Scientist: The target is a NadR/Ttd14 AAA domain-containing protein: MKVLVLTGPESSGKSWLAEQLQARFGGRVVGEYVRHFIDEQRRDTCYADIPAIARGQLAWEDAARAERPALLILDTHLLSNILWSRILFGDCPDWLEPALLRRRYDLHLLLSPEGVAWSADGQRCQPELAQRQAFHRECQAWLERHRQPYRAIAGDWAERRRQAFAAVQGLLQDG

The starting minibinder is: MSSGGRTPRERLAEFYKRRLLALFRSGDFARYKRLFPEFKRLFKDSPEFREFTRELFRLWFRS

Predicted structure:
Amino acid sequence: MKVLVLTGPESSGKSWLAEQLQARFGGRVVGEYVRHFIDEQRRDTCYADIPAIARGQLAWEDAARAERPALLILDTHLLSNILWSRILFGDCPDWLEPALLRRRYDLHLLLSPEGVAWSADGQRCQPELAQRQAFHRECQAWLERHRQPYRAIAGDWAERRRQAFAAVQGLLQDG
Amino acid sequence: MSSGGRTPRERLAEFYKRRLLALFRSGDFARYKRLFPEFKRLFKDSPEFREFTRELFRLWFRS
């Protein structure tokens, strides 16, 4: 079983790329539990919900790992929960980072928000872009600090698909 | 006295919320992380804090 993680800011194409990869290579896709939690609770989510959201994310990952797919594609993992908790609220539950570091992930694809920024149309003056760029830097810094295997994914949609396909092809060939 | 005006505490909360949202939207998470504990300390367990954390969730998880 190879475990692939799509990581990076919102609106960087993680879900789209997960679908492209699954269509090309097969495998099991696990989505972002926090969105399920928000939809299921029928109330505004708040700071106190973070431990339950993190437990739910791990439960989804563990259930998918138990299926033993040849390729497991995680549309984010616990790093996202750690980072957005720290960004939004200045902390996260102490058990999150150790729980993440005890797990094995074979490759991270780190999606840049900036691939559209090199577009000639110049539509990149949004405050959300600056927020997404900051999150992308936090992802990269964490992956590098903890020596996690990753490939940077950037450019337009066709370039991202090509880069991701090459990375996953190599991952599956390494056995 | 004007019962329709905001209290000094409500104005202070609005000041923190506006500044924190500006830092959040600009991606200045370093300054955000330094200022947020002050807001949390002053307004923890208040309606202002709960409403702000709900707003942050809505903003962050907007696709």
């Amino acid at each position: 079983m190879k475990v692939l993680v799509l990581t990076g800011p919102e609106s960087s194409g993680k879900s789209w790329l997960a679908e492209q990869l699954q269509a090309r290579f097969g495998g099991r896709v696990v989505g972002e539990y926090v969105r399920h939690f928000i939809d299921e609770q029928r109330r505004d989510t708040c700071y106190a919900d973070i431990p339950a959201i993190a437990r739910g994310q791990l439960a989804w990952e563990d259930a998918a790992r138990a299926e033993r797919p040849a390729l497991l594609i995680l549309d984010t993992h616990l790093l996202s929960n750690i980072l957005w908790s720290r960004i939004l609220f200045g902390d996260c539950p102490d058990w999150l980072e150790p729980a993440l570091l005890r797990r094995r992930y074979d490759l991270h694809l780190l999606l840049s928000p900036e691939g559209v920024a090199w577009s000639a149309d110049g539509q990149r003056c949004q405050p959300e872009l600056a927020q997404r760029q900051a999150f992308h830097r936090e992802c990269q810094a964490w992956l590098e600090r903890h020596r996690q295997p990753y490939r940077a994914i950037a450019g337009d949609w066709a370039e991202r698909r090509r880069q991701a396909f090459a990375a996953v092809q190599g991952l599956l060939q390494d056995g | 006295m004007s019962s329709g005006g905001r209290t000094p505490r409500e104005r202070l909360a609005e000041f923190y919320k506006r500044r924190l949202l500006a830092l959040f939207r600009s991606g200045d998470f370093a300054r955000y992380k330094r200022l947020f504990p002050e807001f949390k300390r002053l307004f923890k367990d208040s309606p202002e804090f709960r409403e702000f954390t709900r707003e942050l969730f809505r903003l962050w998880f907007r696709s």

Colleague: All structures here, and all verdicts on whether a swap strengthens, weakens or preserves binding, are computed rather than measured.

Scientist: What does Y32->W do in the binder's second helix?

Colleague: It makes a poorer predicted binder. Tyrosine rests against target L88 and hydrogen-bonds to its backbone. Tryptophan yields no reliable bound arrangement, so a poor fit for the larger ring is only an inference.

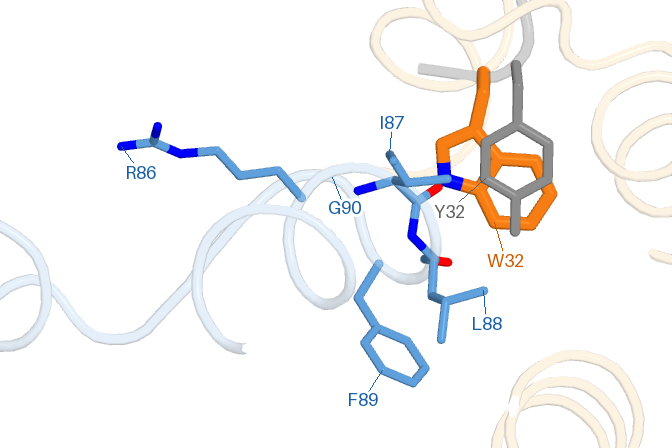
Y32->W near target I87, L88 and F89, with the old side chain gray, the new orange and target residues blue. Each close-up shows one of several predicted models, with close polar atoms joined by dashes; only those that persist from model to model count as bonds in the text.

Scientist: And F24->W/G27->D, in the first helix and following loop?

Colleague: The pair is predicted to be tolerated, but isn't kept. W24 adds target I87 to its L88 and Q131 contacts, and D27 meets target P127 and A130. Binder F29 loses target I87 and A134, perhaps cancelling those additions.

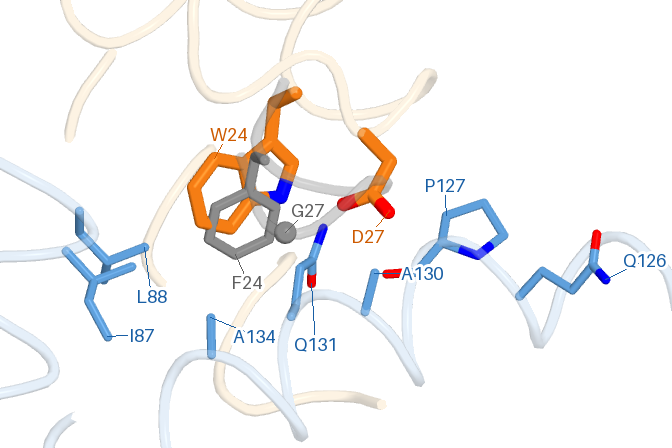
F24->W/G27->D with target I87, L88, P127, A130 and Q131.

Scientist: What about S63->Q, at the binder's tail?

Colleague: That is a predicted gain, and becomes the current lead. Serine only grazes target R35 and glutamine finds no lasting partner, so the contacts don't explain it.

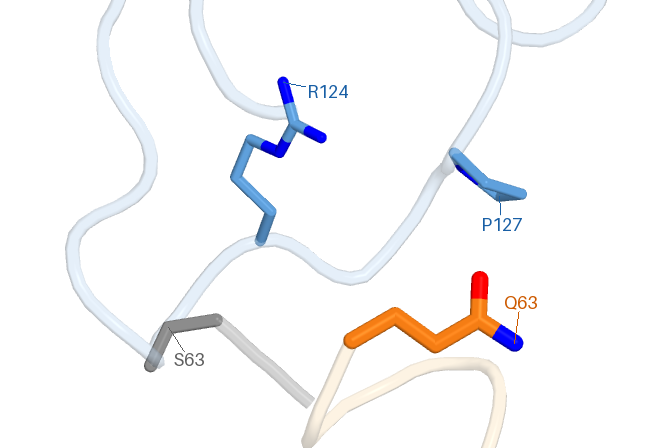
S63->Q near target R124 and P127, with the old binder overlaid on the new pose.

Scientist: How does L56->V/F61->Y fare in the third helix?

Colleague: It is predicted to be damaging. The shorter valine meets target L88 instead of F89. Y61 retains target V34, I38 and a hydrogen bond to R35, but loses packing against R35 and W84. Either swap could be responsible.

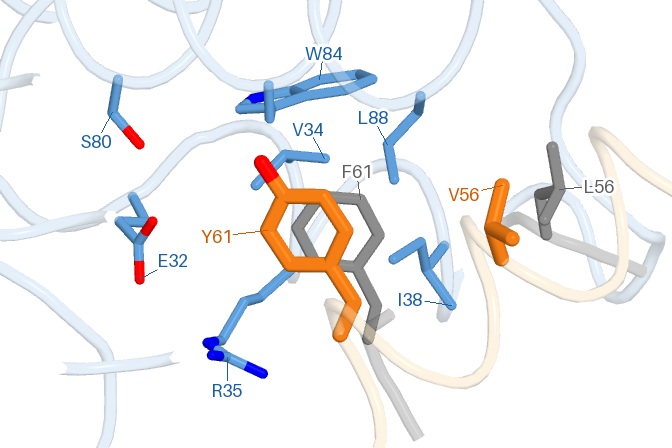
L56->V/F61->Y with target V34, R35, I38, W84 and L88.

Scientist: And L56->Y alone?

Colleague: A predicted loss. Leucine's contact with target F89 gives way to a glancing one with L88. The binder repositions, and its Y32 lets go of target L88, suggesting the ring fits poorly.

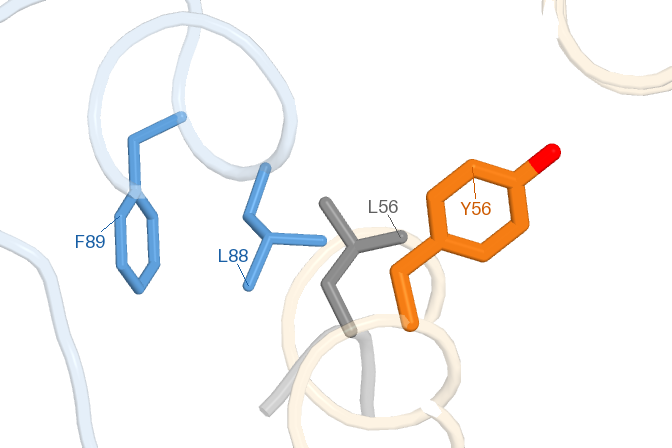
L56->Y beside target L88 and F89.

Scientist: What happens with F36->N in the second helix?

Colleague: The result is a poorer predicted binder. Asparagine hydrogen-bonds to the backbone of target L88, but that apparently cannot replace phenylalanine's nonpolar contact with target F89.

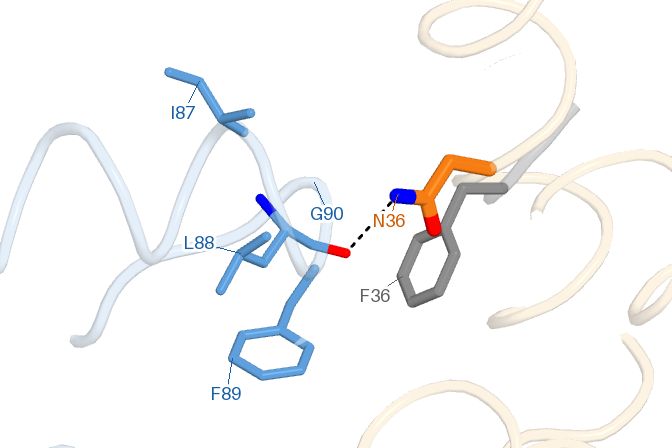
F36->N beside target L88, F89 and G90.

Scientist: And the charge reversal R50->E, in the third helix?

Colleague: It brings a large predicted gain and joins the current lead. Arginine only skims target C46, whereas glutamate settles against it, and binder K40 gains a hydrogen bond to the backbone of target F89. The shorter side chain, the opposite charge or both may help.

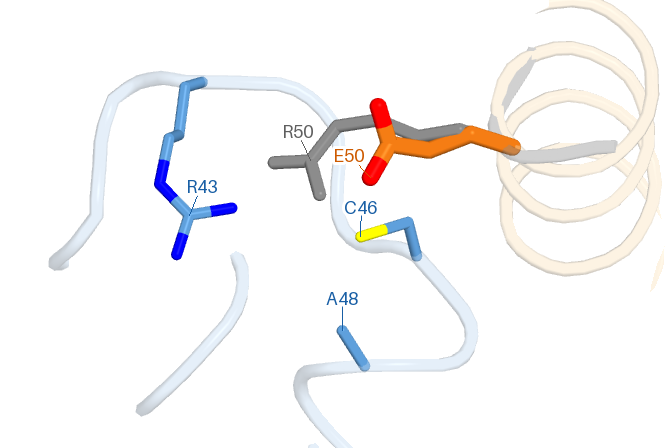
R50->E with target R43, C46 and A48.

Scientist: What does F57->M do along that helix?

Colleague: Predicted binding is about unchanged, so phenylalanine stays. Methionine retains target T45, C46, W84 and F89 while losing I50 and I53. A flexible hydrophobic chain seems adequate in this largely nonpolar pocket.

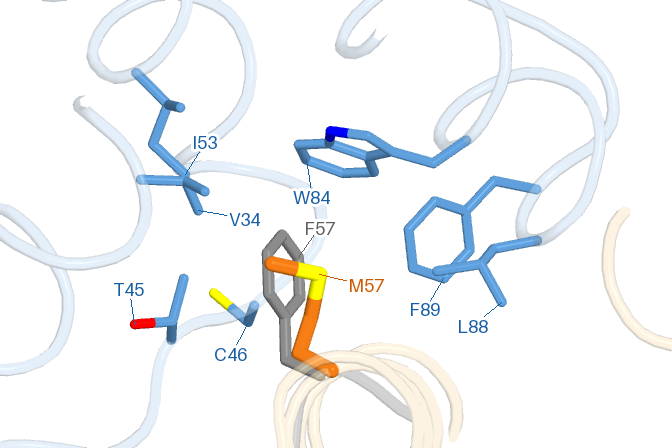
F57->M among target T45, C46, I53, W84 and F89.

Scientist: How about R62->Y in the tail?

Colleague: That swap is predicted to be damaging. A faint contact with target R35 becomes packing against I38, while binder K40 loses its bond to the backbone of target F89. The cause remains unclear.

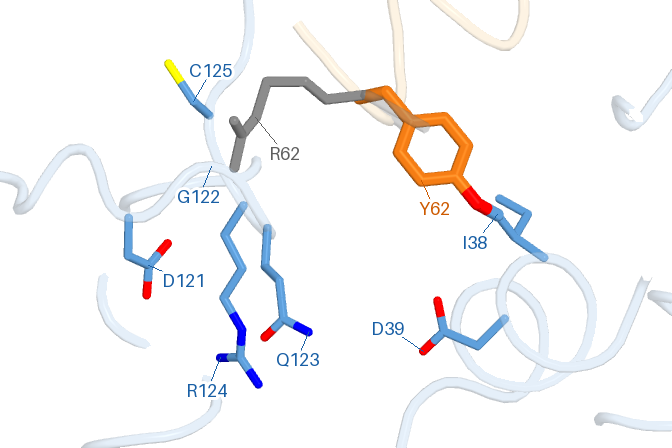
R62->Y near target I38, D39 and R124.

Scientist: And T53->A in the third helix?

Colleague: It is predicted to be tolerated, though not carried forward. Alanine loses threonine's hydrogen bond to the backbone of target Y47 but nestles against C46, Y47 and F89. Binder E50 gains bonds to the target backbone at Y47 and A48, possibly compensating.

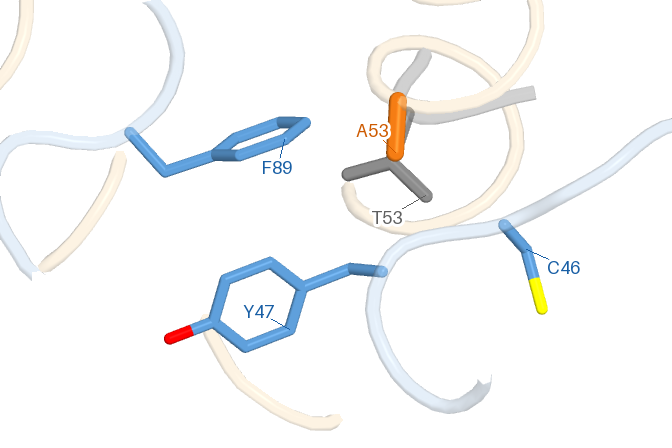
T53->A with target C46, Y47 and F89.

Scientist: What comes of L59->K/R62->Q?

Colleague: A poorer predicted binder. Neither residue at binder position 59 holds onto the target. Q62 gains a hydrogen bond to target E128, and the backbone of binder F24 gains one to target Q131, so the contacts leave this loss unexplained.

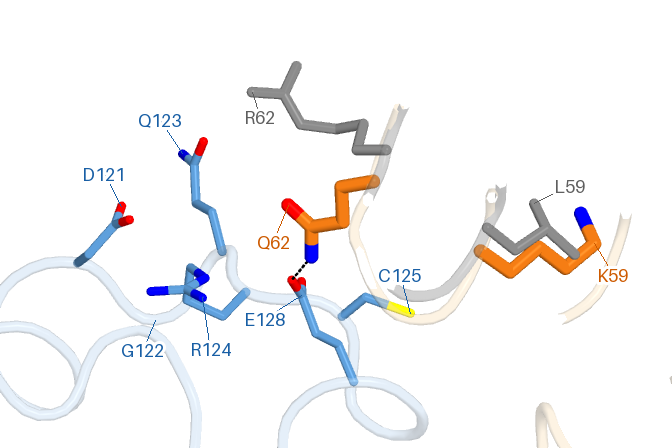
L59->K/R62->Q near target Q123, R124 and E128.

Scientist: And F24->Y/R54->A?

Colleague: This step is predicted to be advantageous, and both swaps enter the current lead. Y24 keeps target L88 and bonds through its own backbone to target Q131. A54 still touches target D44 but no longer C46. Neither swap appears alone, so the credit can't be assigned.

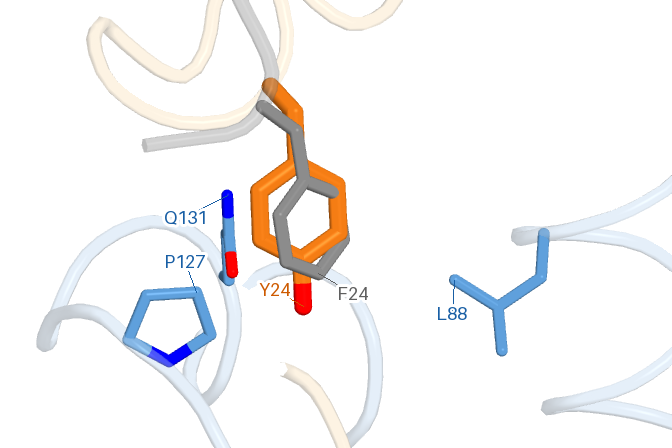
F24->Y with target L88, P127 and Q131.

Scientist: How does F57->L compare?

Colleague: It is predicted to be neutral, and the current lead stands. Like methionine, leucine gives up target I50 and I53 but holds T45, C46, W84 and F89, suggesting an aromatic ring is optional here.

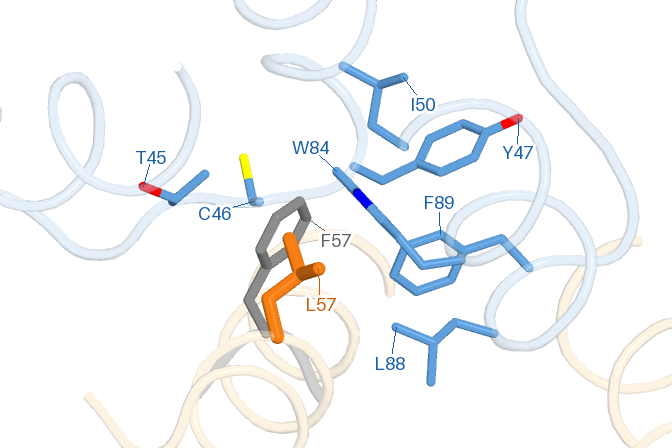
F57->L among target T45, C46, W84 and F89.

Scientist: What about F36->H/F49->L?

Colleague: Together they give a predicted loss. Histidine still meets target F89, but leucine, in the third helix, loses phenylalanine's contact with target Y47. The binder moves, taking its Y24 and Y32 off target L88. Either original ring may help seat it.

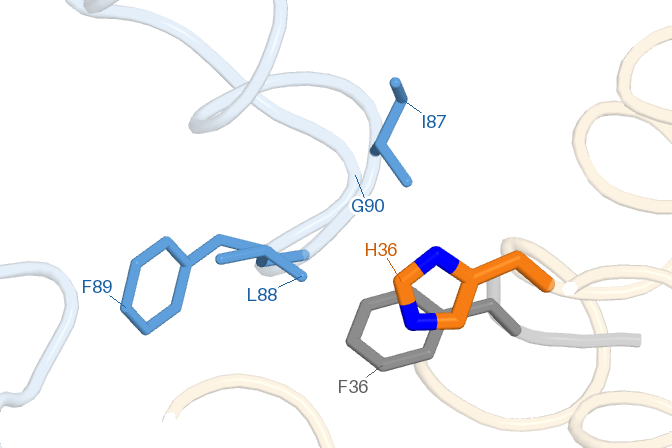
F36->H beside target L88, F89 and G90.

Scientist: And K40->R/L56->N?

Colleague: That design is a poorer predicted binder. Arginine preserves the salt bridge to target D91 but not lysine's hydrogen bonds to target Y47 and F89. Polar N56 leaves target F89 and bonds to the L88 backbone, and the binder again sits differently. The swaps' effects can't be separated.

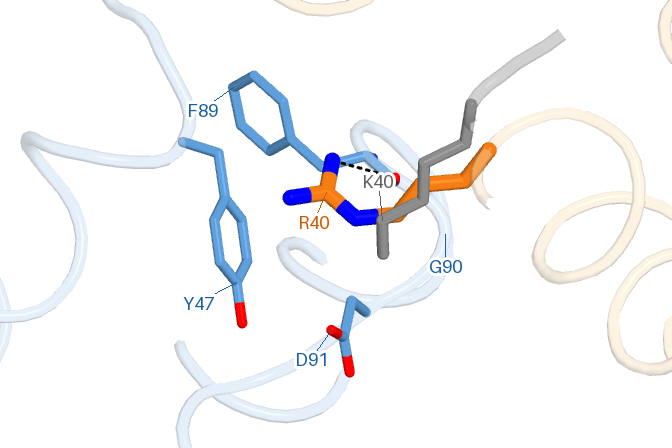
K40->R with target Y47, F89 and D91.

Scientist: What does R9->E do in the first helix?

Colleague: It is predicted to be tolerated and isn't adopted. Neither side chain engages the target consistently, which may be why charge matters little there.

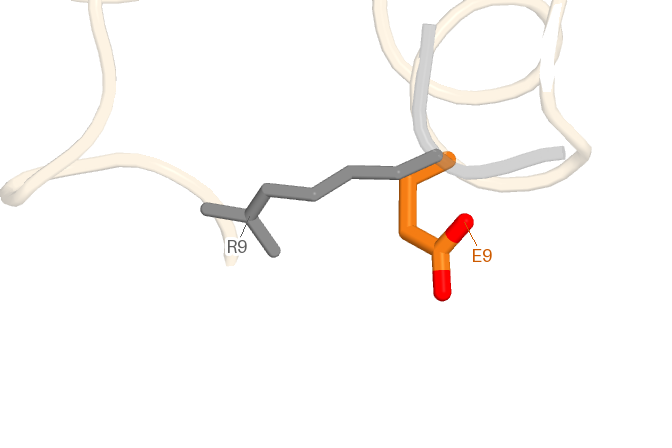
R9->E, with no target residue near enough to draw.

Scientist: How does F49->Y/R62->M turn out?

Colleague: The predicted loss is large. Y49 loses target Y47, as does binder T53, while binder position 62 has no stable partner before or after. The added hydroxyl may disturb the packing around target Y47, though methionine could contribute.

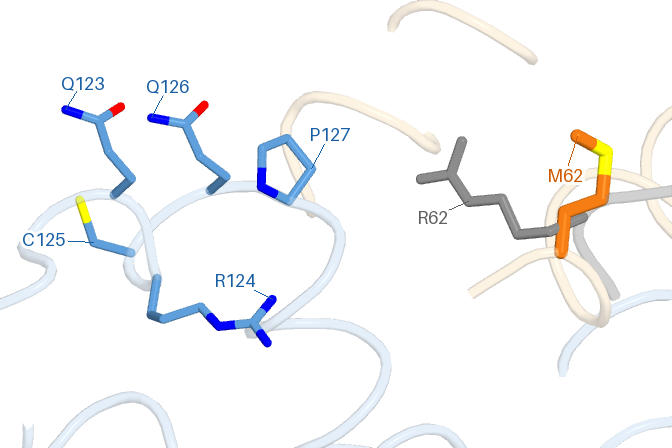
R62->M near target Q123, R124 and C125.

Scientist: And F57->Y/L59->M?

Colleague: That makes a far poorer predicted binder. Y57 keeps phenylalanine's partners except target I50, and binder position 59 stays disengaged. Methionine and leucine at 57 lose that contact harmlessly, so burying a hydroxyl is a likelier cost, although this step doesn't isolate it.

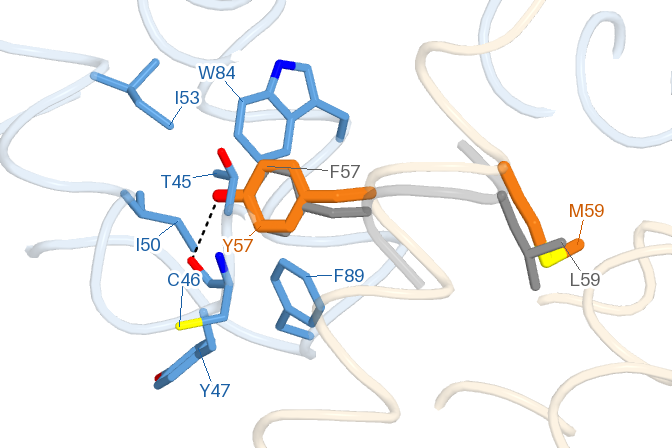
F57->Y/L59->M with target C46, I50, I53, W84 and F89.

Scientist: Which design is best overall?

Colleague: The one carrying F24->Y/R50->E/R54->A/S63->Q, a far better predicted binder than the start: MSSGGRTPRERLAEFYKRRLLALYRSGDFARYKRLFPEFKRLFKDSPEFEEFTAELFRLWFRQ

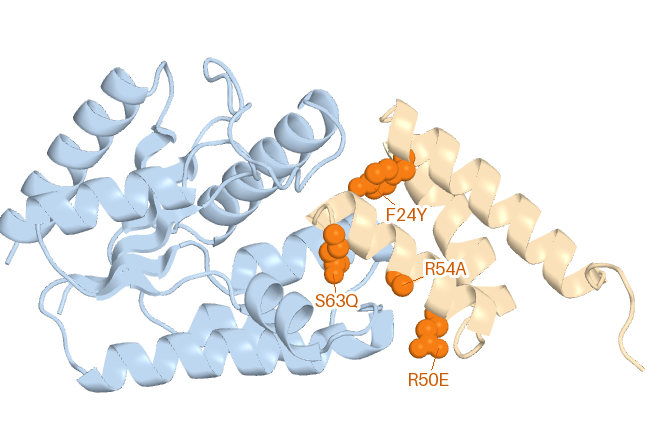
The final complex, with the target pale blue, the binder pale orange and side chains that differ from the start as orange spheres.

Scientist: So what does this target want from a binder?

Colleague: The predictions favor hydrophobic cover for target W84, I87, L88 and F89, supplied by binder Y24, F29, Y32, F36, L56, F57 and W60. Position 57 also accepts leucine or methionine. Binder F49 lies against target Y47, and binder F61 against target V34, R35, I38 and W84.

Around that core, they favor binder Y32 bonding to the target backbone, binder K40 and R58 pairing with target D91 and D44 respectively, and especially glutamate over arginine at binder position 50. Glutamine at 63 is also preferred, as are Y24 and A54 together.

In the binder, they disfavor tryptophan at 32, asparagine at 36 and tyrosine at 56 or 62. Paired swaps also caution, less conclusively, against replacing K40, F49 or F61, or adding a hydroxyl at 57.